Designing an antibody Fv against a bacterial DUF4288 domain-containing protein

This site poses a problem of mixed chemistry. A binder must cover a small hydrophobic patch on a helix, accommodate charges of both signs beside it, and satisfy the polar groups of an adjoining loop and nearby strands. All structures and binding outcomes here are computed predictions, with no measurements behind them.

Target sequence: MQQNFYIAVLLYESAADAQDYQPLYEECFILVKAATREEAEKQAIAYAGQPYSYTNEYGEKITWSLKRIVDINKVLDDQLNGVSELYARHFRNYAAYRLFEPHLDGSL

Starting design: VH: EVQLVESGGGLVQPGGSLRLSCATSGFTIKDNFMSWVRQAPGKGLVWIGEVIPNDNRTNYTPSLKDQFTISRDNAKNTLYLQMNSLRAEDTAVYYCTRALGGKRGGSSIFFDYWGQGTLVTVSS VL: DIQMTQSPSSLSASVGDRVTITCRASQDINSYLNWYQQKPGKAPKLLIYYASKLESGVPSRFSGSGSGTDFTFTISSLQPEDIATYYCQQWFSLPTTFGQGTKLEIK

Folding the sequences together gives this model.
Amino acid sequence: MQQNFYIAVLLYESAADAQDYQPLYEECFILVKAATREEAEKQAIAYAGQPYSYTNEYGEKITWSLKRIVDINKVLDDQLNGVSELYARHFRNYAAYRLFEPHLDGSL
Amino acid sequence: EVQLVESGGGLVQPGGSLRLSCATSGFTIKDNFMSWVRQAPGKGLVWIGEVIPNDNRTNYTPSLKDQFTISRDNAKNTLYLQMNSLRAEDTAVYYCTRALGGKRGGSSIFFDYWGQGTLVTVSS
Amino acid sequence: DIQMTQSPSSLSASVGDRVTITCRASQDINSYLNWYQQKPGKAPKLLIYYASKLESGVPSRFSGSGSGTDFTFTISSLQPEDIATYYCQQWFSLPTTFGQGTKLEIK
């Protein structure tokens, strides 16, 4: 079966038992080798797994869980050599992007 | 082709012990979540436990952990279930399964391959 | 342990009927639920994962829905080969647990 590369974009969300806890979000890009997009999605869900927890330095139980799979795109290259484009997306609202991106003086 | 074949089932007296084997091919057992699941005659499925990829750690259904031990031999590509202090209610078909599991959660999630099962009968 | 309760325990339906089976969790399990089919004398087979995603090679007449504590499995048009017992499975937390099963027969 022909295998392809996919990039899955996973969004995680943290939670705690504290009433005024502000959720932290993590955007994770994973490379998945699969024959189809549907197989890549199944592997991405499995990678995300069950919610997982730990106790932080303040004694709070923090739980991370998958909020959603944002995107799954096939990588055009069937072999990854030197310079390979893995993920790209288009948008029109630069102002929103700037506010989002810390490296452009944004803040989430 | 992925295959899982259970063996070692049979008749055993109450209080006895038995070791089941699951011979696998078409994948490397070391790299996969492996589980045992049982089904009493006419009853539903009960997860017994798992062994974690690239690790000797195991997880069990709490009520069964003192009675059952899961192990694997990576060189033989074989999974084992040691059963002790058997009782009539342990009579069941025992299935070996391969699962996808999460790196972050670290447990079996989707049981995508199953053996045909081996019958264990506990009877005096 | 999270208890999974299926309804009904058994049902009979005619070819072409819409069949609905439900599964209730003893606590919120988000969408961390799968459905399996077990035909007589065979091992279970995964049909639906993550509450609503169809496993590869599974006919589109099968579907799943729900989140939280209440989940539904549906066969849109029952076929003779769908005679089986159906099980839900939660994977929200250890130990993973199954419903008691729903036996489906053809009238």

Numbering is sequential along each chain, rather than by an antibody convention. Binder residues are marked VH or VL, and unmarked residues belong to the target.

At the start, VH Leu100, VH Ile109, VH Phe110, VL Tyr49, VL Tyr50 and VL Trp91 together cover Lys42, Ile45, Ala46 and Gly49. Salt bridges join VH Arg104 to Glu26, VL Lys53 to Glu41, and VL Glu55 to Lys42. This design is the first running best.

Round 1. When VH arginine 104 to glutamate and VL tyrosine 49 to arginine are introduced into the running best, predicted binding is greatly weakened. No reliable bound arrangement emerges, so any explanation rests on the old contacts. VH Arg104 pairs with Glu26 and lies against Tyr12, while VL Tyr49 covers Lys42 and Ile45. Each replacement probably brings like charges together, and neither is kept.

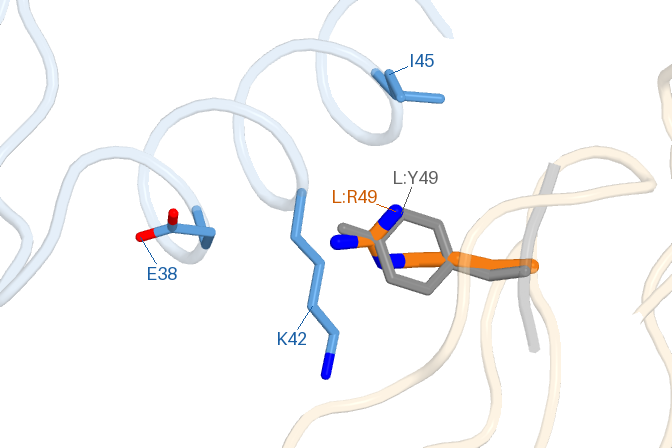
VL tyrosine 49 to arginine beside Glu38, Lys42 and Ile45, with the old side chain gray, the new one orange and the target's residues blue. These views use one predicted model apiece and draw its polar contacts as dashes; the discussion ignores those that don't recur across predictions.

Round 2. Judged against the running best, the variant with VH glycine 105 to threonine and VL leucine 94 to asparagine has a firmer predicted hold. Both original residues only graze the target. VH Thr105 now rests against Tyr52, and VL Asn94 hydrogen-bonds to Gln50, an amide partner that suits it better than leucine. Either contact could supply the gain, and both replacements are carried forward.

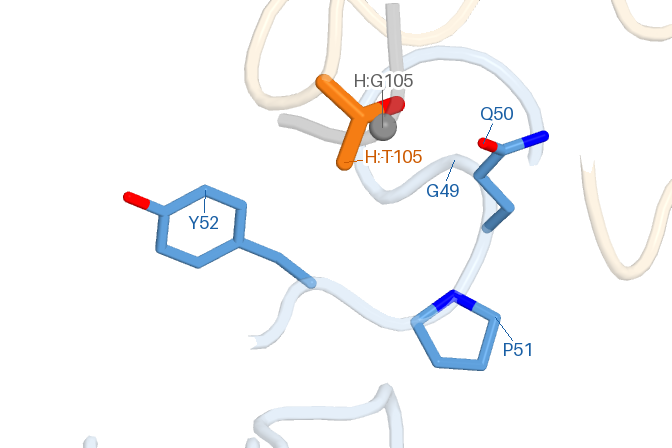
VH glycine 105 to threonine, with Gly49, Gln50, Pro51 and Tyr52.

Round 3. VH serine 107 to threonine and VL phenylalanine 92 to tyrosine leave the binder about equally potent in the prediction. VH Thr107 trades a hydrogen bond to Gln50 for packing, and VH Thr105 shifts from Tyr52 to Gly49. VL Tyr92 lies on Pro51 as phenylalanine does, with no evident use for its hydroxyl. The running best stands.

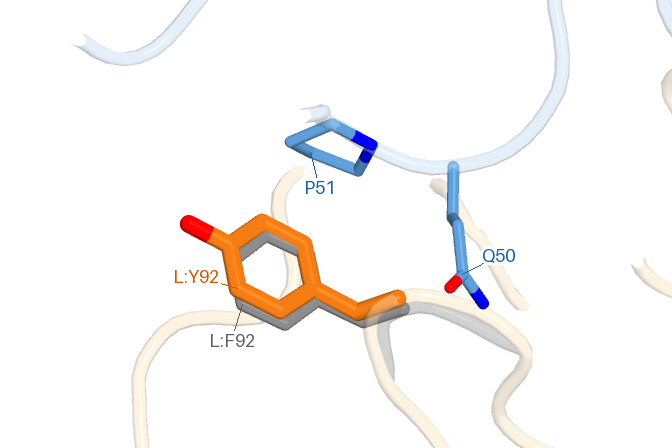
VL phenylalanine 92 to tyrosine, with Gln50 and Pro51.

Round 4. It seems from the model that the variant with VH glycine 102 to serine and VL tryptophan 91 to leucine binds far less strongly than the running best. VH Ser102 keeps the backbone hydrogen bond to Ala46 and adds contacts with Tyr47, although VH Lys103 loses its packing there. VL Leu91 still bonds through its backbone to Gln50 but leaves Ile45 and Gly49. Losing the broad indole ring plausibly outweighs the new polar contacts, and the pair is dropped.

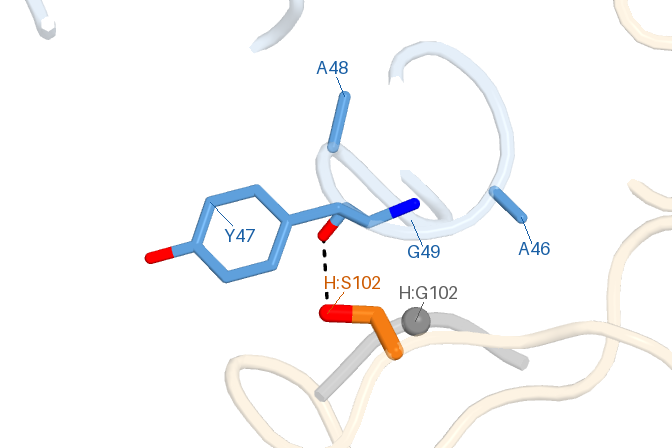
VH glycine 102 to serine, with Ala46, Tyr47, Ala48 and Gly49.

Round 5. With VH arginine 104 to proline, VH threonine 105 to isoleucine and VH phenylalanine 110 to tryptophan, predicted binding falls sharply. VH Pro104 touches Tyr52 but gives up Tyr12, Tyr47 and the Glu26 salt bridge. VH Ile105 finds no lasting contact, while VH Trp110 covers the same helix residues as phenylalanine. The missing arginine is a likely cause, though not isolated, and all three are discarded.

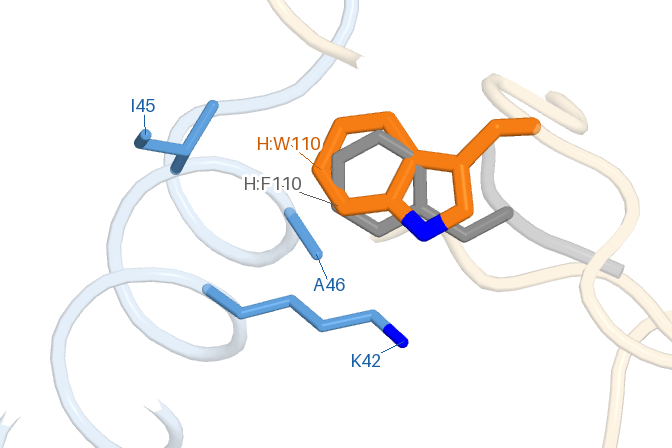
VH phenylalanine 110 to tryptophan, with Lys42, Ile45 and Ala46.

Round 6. The variant with VH isoleucine 109 to threonine and VL tryptophan 91 to leucine has a much looser modelled hold than the running best. VH Thr109 keeps Gly49 and adds Ala46, but VL Leu91 merely brushes Gln50. New hydrogen bonds to the target backbone again fail to compensate. The leucine shared with round 4 points toward lost cover over Ile45 and Gly49. Neither replacement stays.

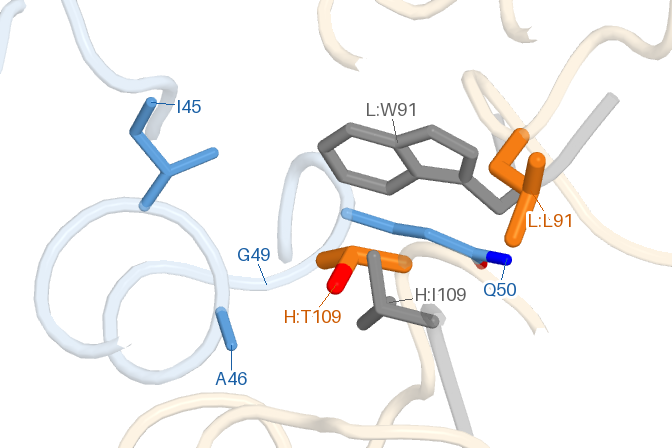
VH isoleucine 109 to threonine and VL tryptophan 91 to leucine, with Ile45, Ala46, Gly49 and Gln50.

Round 7. Three VH replacements, leucine 100 to isoleucine, serine 107 to glycine and phenylalanine 110 to tyrosine, are predicted to make the binder far less potent. VH Ile100 leaves Lys42 and Gln43, VH Gly107 loses the Gln50 hydrogen bond, and VH Tyr110 keeps Lys42 but not Ile45 or Ala46. The salt bridge from VH Asp112 to Lys42 also disappears. Altered branching and an added hydroxyl may fit poorly against the helix, and the set is dropped.

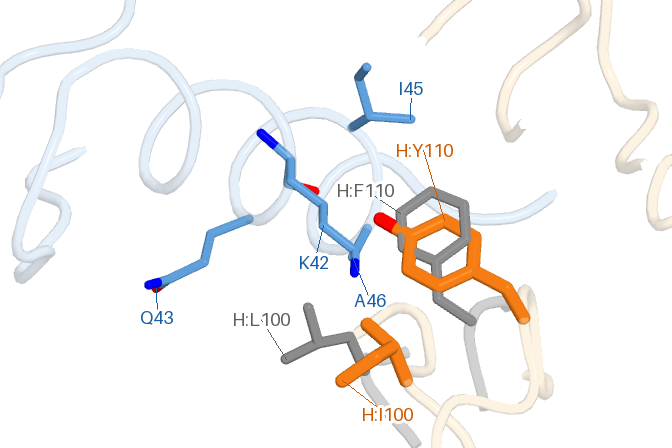
VH phenylalanine 110 to tyrosine and VH leucine 100 to isoleucine, with Lys42, Gln43, Ile45 and Ala46.

Round 8. The variant with VH leucine 100 to alanine and VL tyrosine 50 to arginine appears, by prediction, to bind less strongly than the running best. VH Ala100, like isoleucine, misses Lys42 and Gln43, suggesting that leucine's shape and reach matter. VL Arg50 still contacts Ile45 but sets a charged group beside a hydrophobic one. VH Thr105 also loses Tyr52. The running best is unchanged.

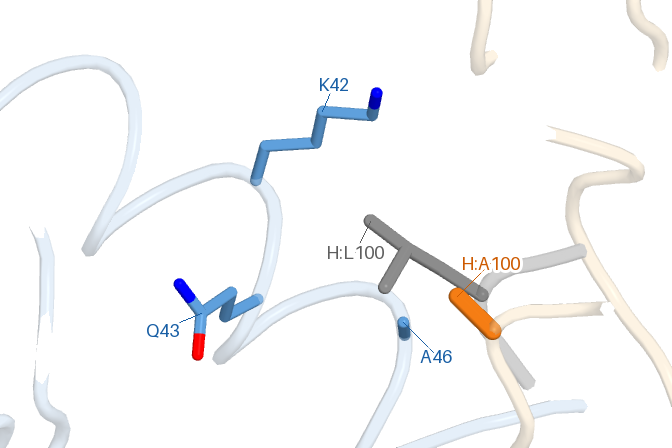
VH leucine 100 to alanine, with Lys42, Gln43 and Ala46.

Round 9. When VH serine 107 to glutamine and VL tyrosine 32 to phenylalanine are introduced, computed binding is weakened. VH Gln107 packs against Gln50 without serine's hydrogen bond, and VL Phe32 keeps Pro51 but loses Gln50. VH Arg104 and VH Thr105 also slip off Tyr47 and Tyr52, respectively. Round 3 tolerates losing the same hydrogen bond, so that alone is an unlikely explanation. Both replacements are set aside.

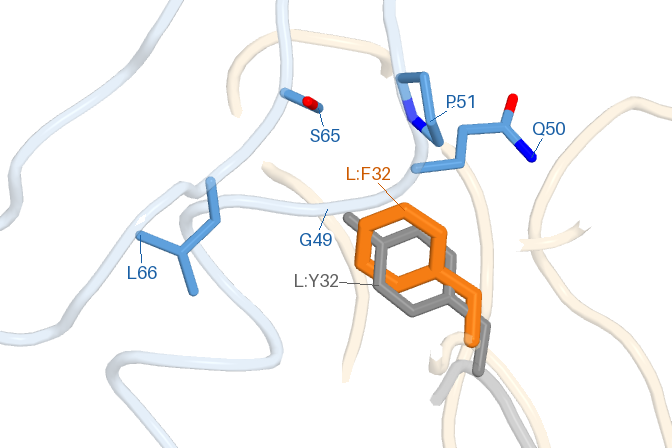
VL tyrosine 32 to phenylalanine, with Gly49, Gln50, Pro51, Ser65 and Leu66.

Round 10. Against the running best, the variant with VH lysine 103 to serine and VL tryptophan 91 to glutamine has a looser predicted hold. VH Ser103 scarcely reaches Tyr47, where lysine's long chain rests. VL Gln91 abandons Ile45 and Gly49, and VH Phe110 loses Ile45 and Ala46, hinting that the two rings support each other. Added backbone hydrogen bonds do not make up the difference, and neither replacement is kept.

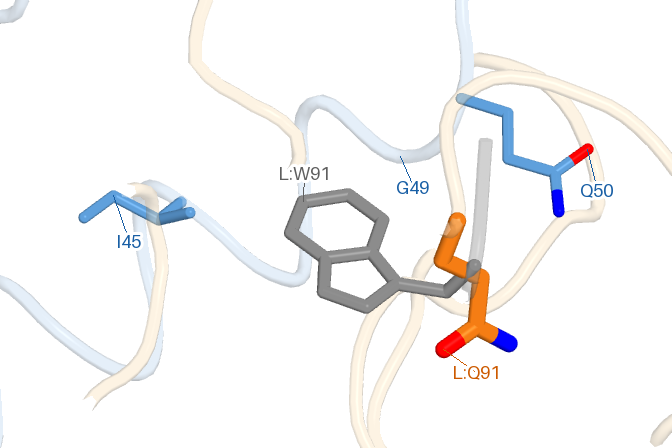
VL tryptophan 91 to glutamine, with Ile45, Gly49 and Gln50.

Round 11. VH glycine 101 to asparagine and VL serine 56 to aspartate render the binder much less potent in the model. The contacts do not explain this: VH position 101 only skims Ala46 and Tyr47 before and after, and VL position 56 has no stable contact. Glycine may permit a loop shape that asparagine disfavors, but that is conjecture. The pair is dropped.

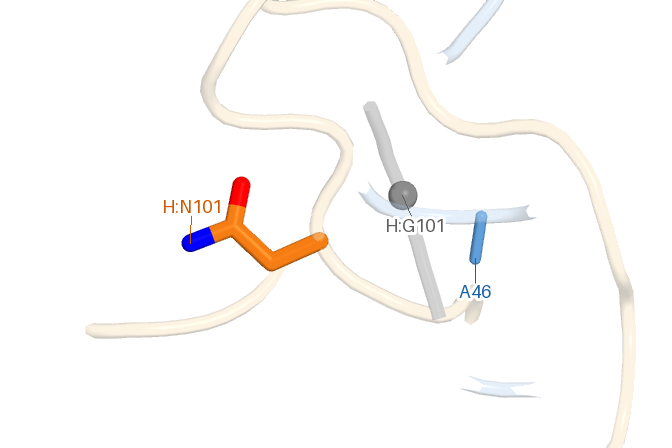
VH glycine 101 to asparagine, with Ala46.

Round 12. It seems that the variant with VH arginine 104 to threonine and VH phenylalanine 110 to aspartate binds far less strongly, as computed, than the running best. The model cannot place it on the target with confidence. Threonine cannot reproduce the Glu26 salt bridge, and aspartate substitutes a charge for the ring covering Ile45 and Ala46. Either could be costly, and both are discarded.

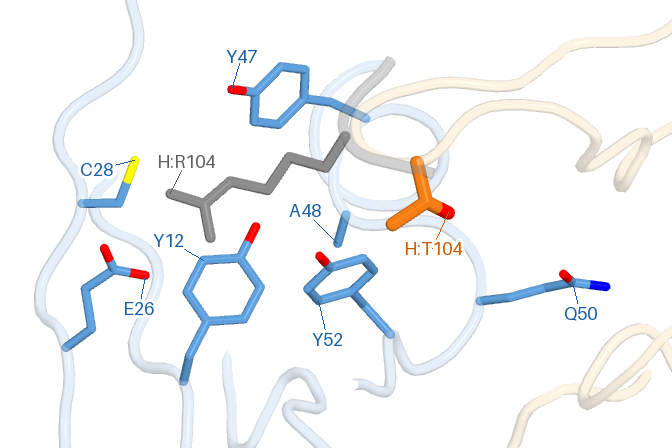
VH arginine 104 to threonine, with Tyr12, Glu26, Tyr47 and Tyr52.

Round 13. When VH arginine 104 to valine and VH isoleucine 109 to tryptophan enter the running best, predicted binding is greatly reduced. VH Val104, like proline, reaches Tyr52 but loses Glu26, Tyr12 and Tyr47. VH Trp109 keeps Gly49 and adds Gln50, although its bulk could carry a cost. Hydrophobic contact appears a poor substitute for arginine's reach and charge, and neither replacement stays.

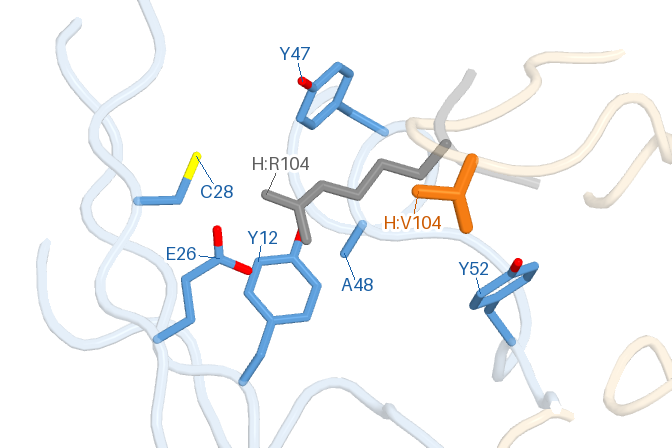
VH arginine 104 to valine, with Tyr12, Glu26, Tyr47 and Tyr52.

Round 14. Judged against the running best, the variant with VL lysine 53 to phenylalanine and VL phenylalanine 92 to leucine has a predicted hold that is neither firmer nor looser. VL Phe53 still packs against Glu41 and Ile45, without the salt bridge. VL Leu92 keeps Pro51 and gains a backbone hydrogen bond to Gln50, as VL Asn94 loses its own bond there. The Glu41 bridge thus looks dispensable in this combination. The running best stands.

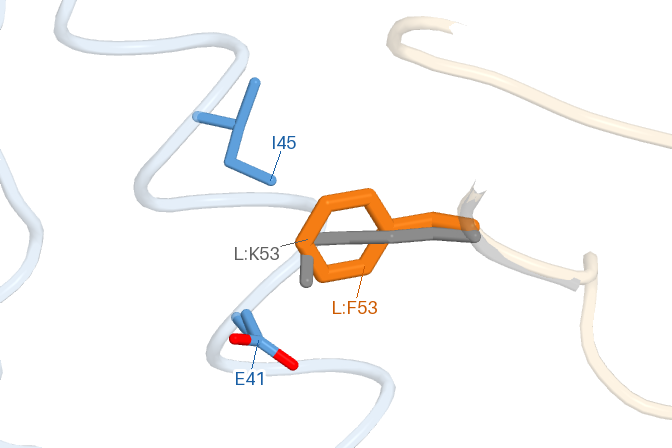
VL lysine 53 to phenylalanine, with Glu41 and Ile45.

Round 15. VH glycine 106 to proline and VH aspartate 112 to glutamate are predicted to make the binder more potent. VH Pro106, like the glycine, makes no lasting contact, but it may stiffen the loop. The longer VH Glu112 keeps the Lys42 salt bridge and adds packing there, despite approaching the like-charged Glu39. VH Leu100 regains Ala46, and VH Arg104 moves from Tyr47 to Tyr52, which VH Thr105 leaves. Both replacements are carried forward, and their shares of the gain are unknown.

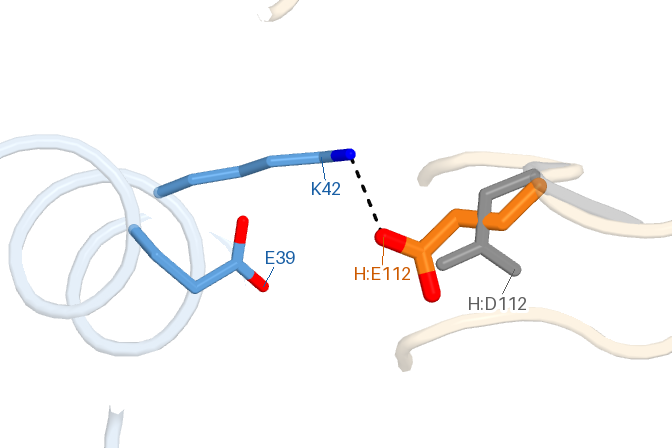
VH aspartate 112 to glutamate, with Glu39 and Lys42.

Round 16. The variant with VH lysine 30 to serine, VH isoleucine 109 to valine and VL phenylalanine 92 to isoleucine seems, in the prediction, to bind more strongly than the running best. VH position 30 has no stable contact either way. VH Val109 keeps Ala46 and releases Gly49, VL Ile92 keeps Pro51, and VL Glu55 adds packing against Lys42. Smaller side chains may let the surfaces settle together, though the contacts explain little. All three are kept.

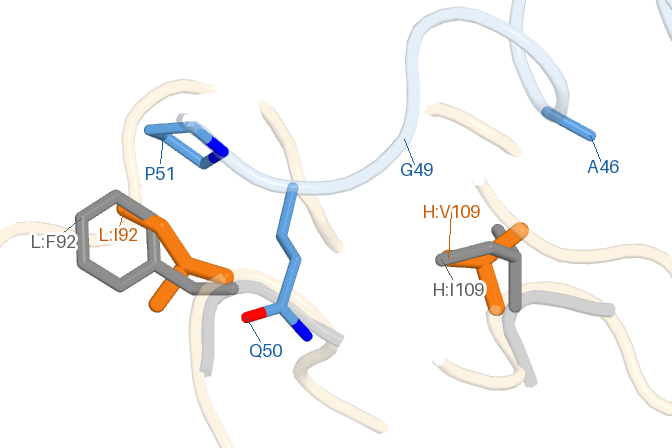
VH isoleucine 109 to valine and VL phenylalanine 92 to isoleucine, with Ala46, Gly49, Gln50 and Pro51.

The best design overall combines the replacements from rounds 2, 15 and 16. It is predicted to bind far better than the start, with a confidently modelled interface.

Final design: VH: EVQLVESGGGLVQPGGSLRLSCATSGFTISDNFMSWVRQAPGKGLVWIGEVIPNDNRTNYTPSLKDQFTISRDNAKNTLYLQMNSLRAEDTAVYYCTRALGGKRTPSSVFFEYWGQGTLVTVSS VL: DIQMTQSPSSLSASVGDRVTITCRASQDINSYLNWYQQKPGKAPKLLIYYASKLESGVPSRFSGSGSGTDFTFTISSLQPEDIATYYCQQWISNPTTFGQGTKLEIK

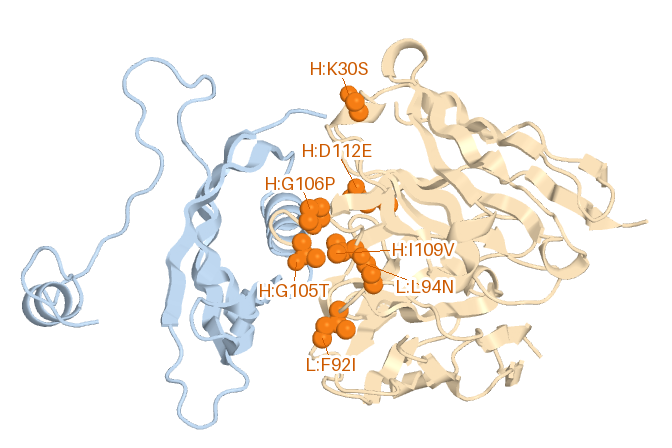
The whole final complex, with the target pale blue, the binder pale orange and side chains that differ from the start as orange spheres.

Every round changes several residues, so preferences at single positions remain inferences. The predictions favor hydrophobic cover across the helix and adjoining loop: VH Leu100 and VH Phe110 over Lys42 and Ala46, and the broad ring of VL Trp91 over Ile45 and Gly49. They also favor a long, positive side chain at VH 104, since every variant lacking that arginine and its Glu26 salt bridge fares far worse. Lys42 suits acidic partners at VH 112 and VL 55, and Gln50 suits small polar ones such as VH Ser107 and VL Asn94. Pro51 accepts either aromatic or aliphatic residues at VL 92, and valine suffices at VH 109.

The predictions argue against shrinking VL Trp91, shortening or rebranching VH Leu100, making VH 110 more polar, and placing like charges at VH 104 or VL 49 opposite Glu26 or Lys42. The glycines at VH 101 and 102 are safest left alone, and extra hydrogen bonds should not be expected to repay lost hydrophobic cover.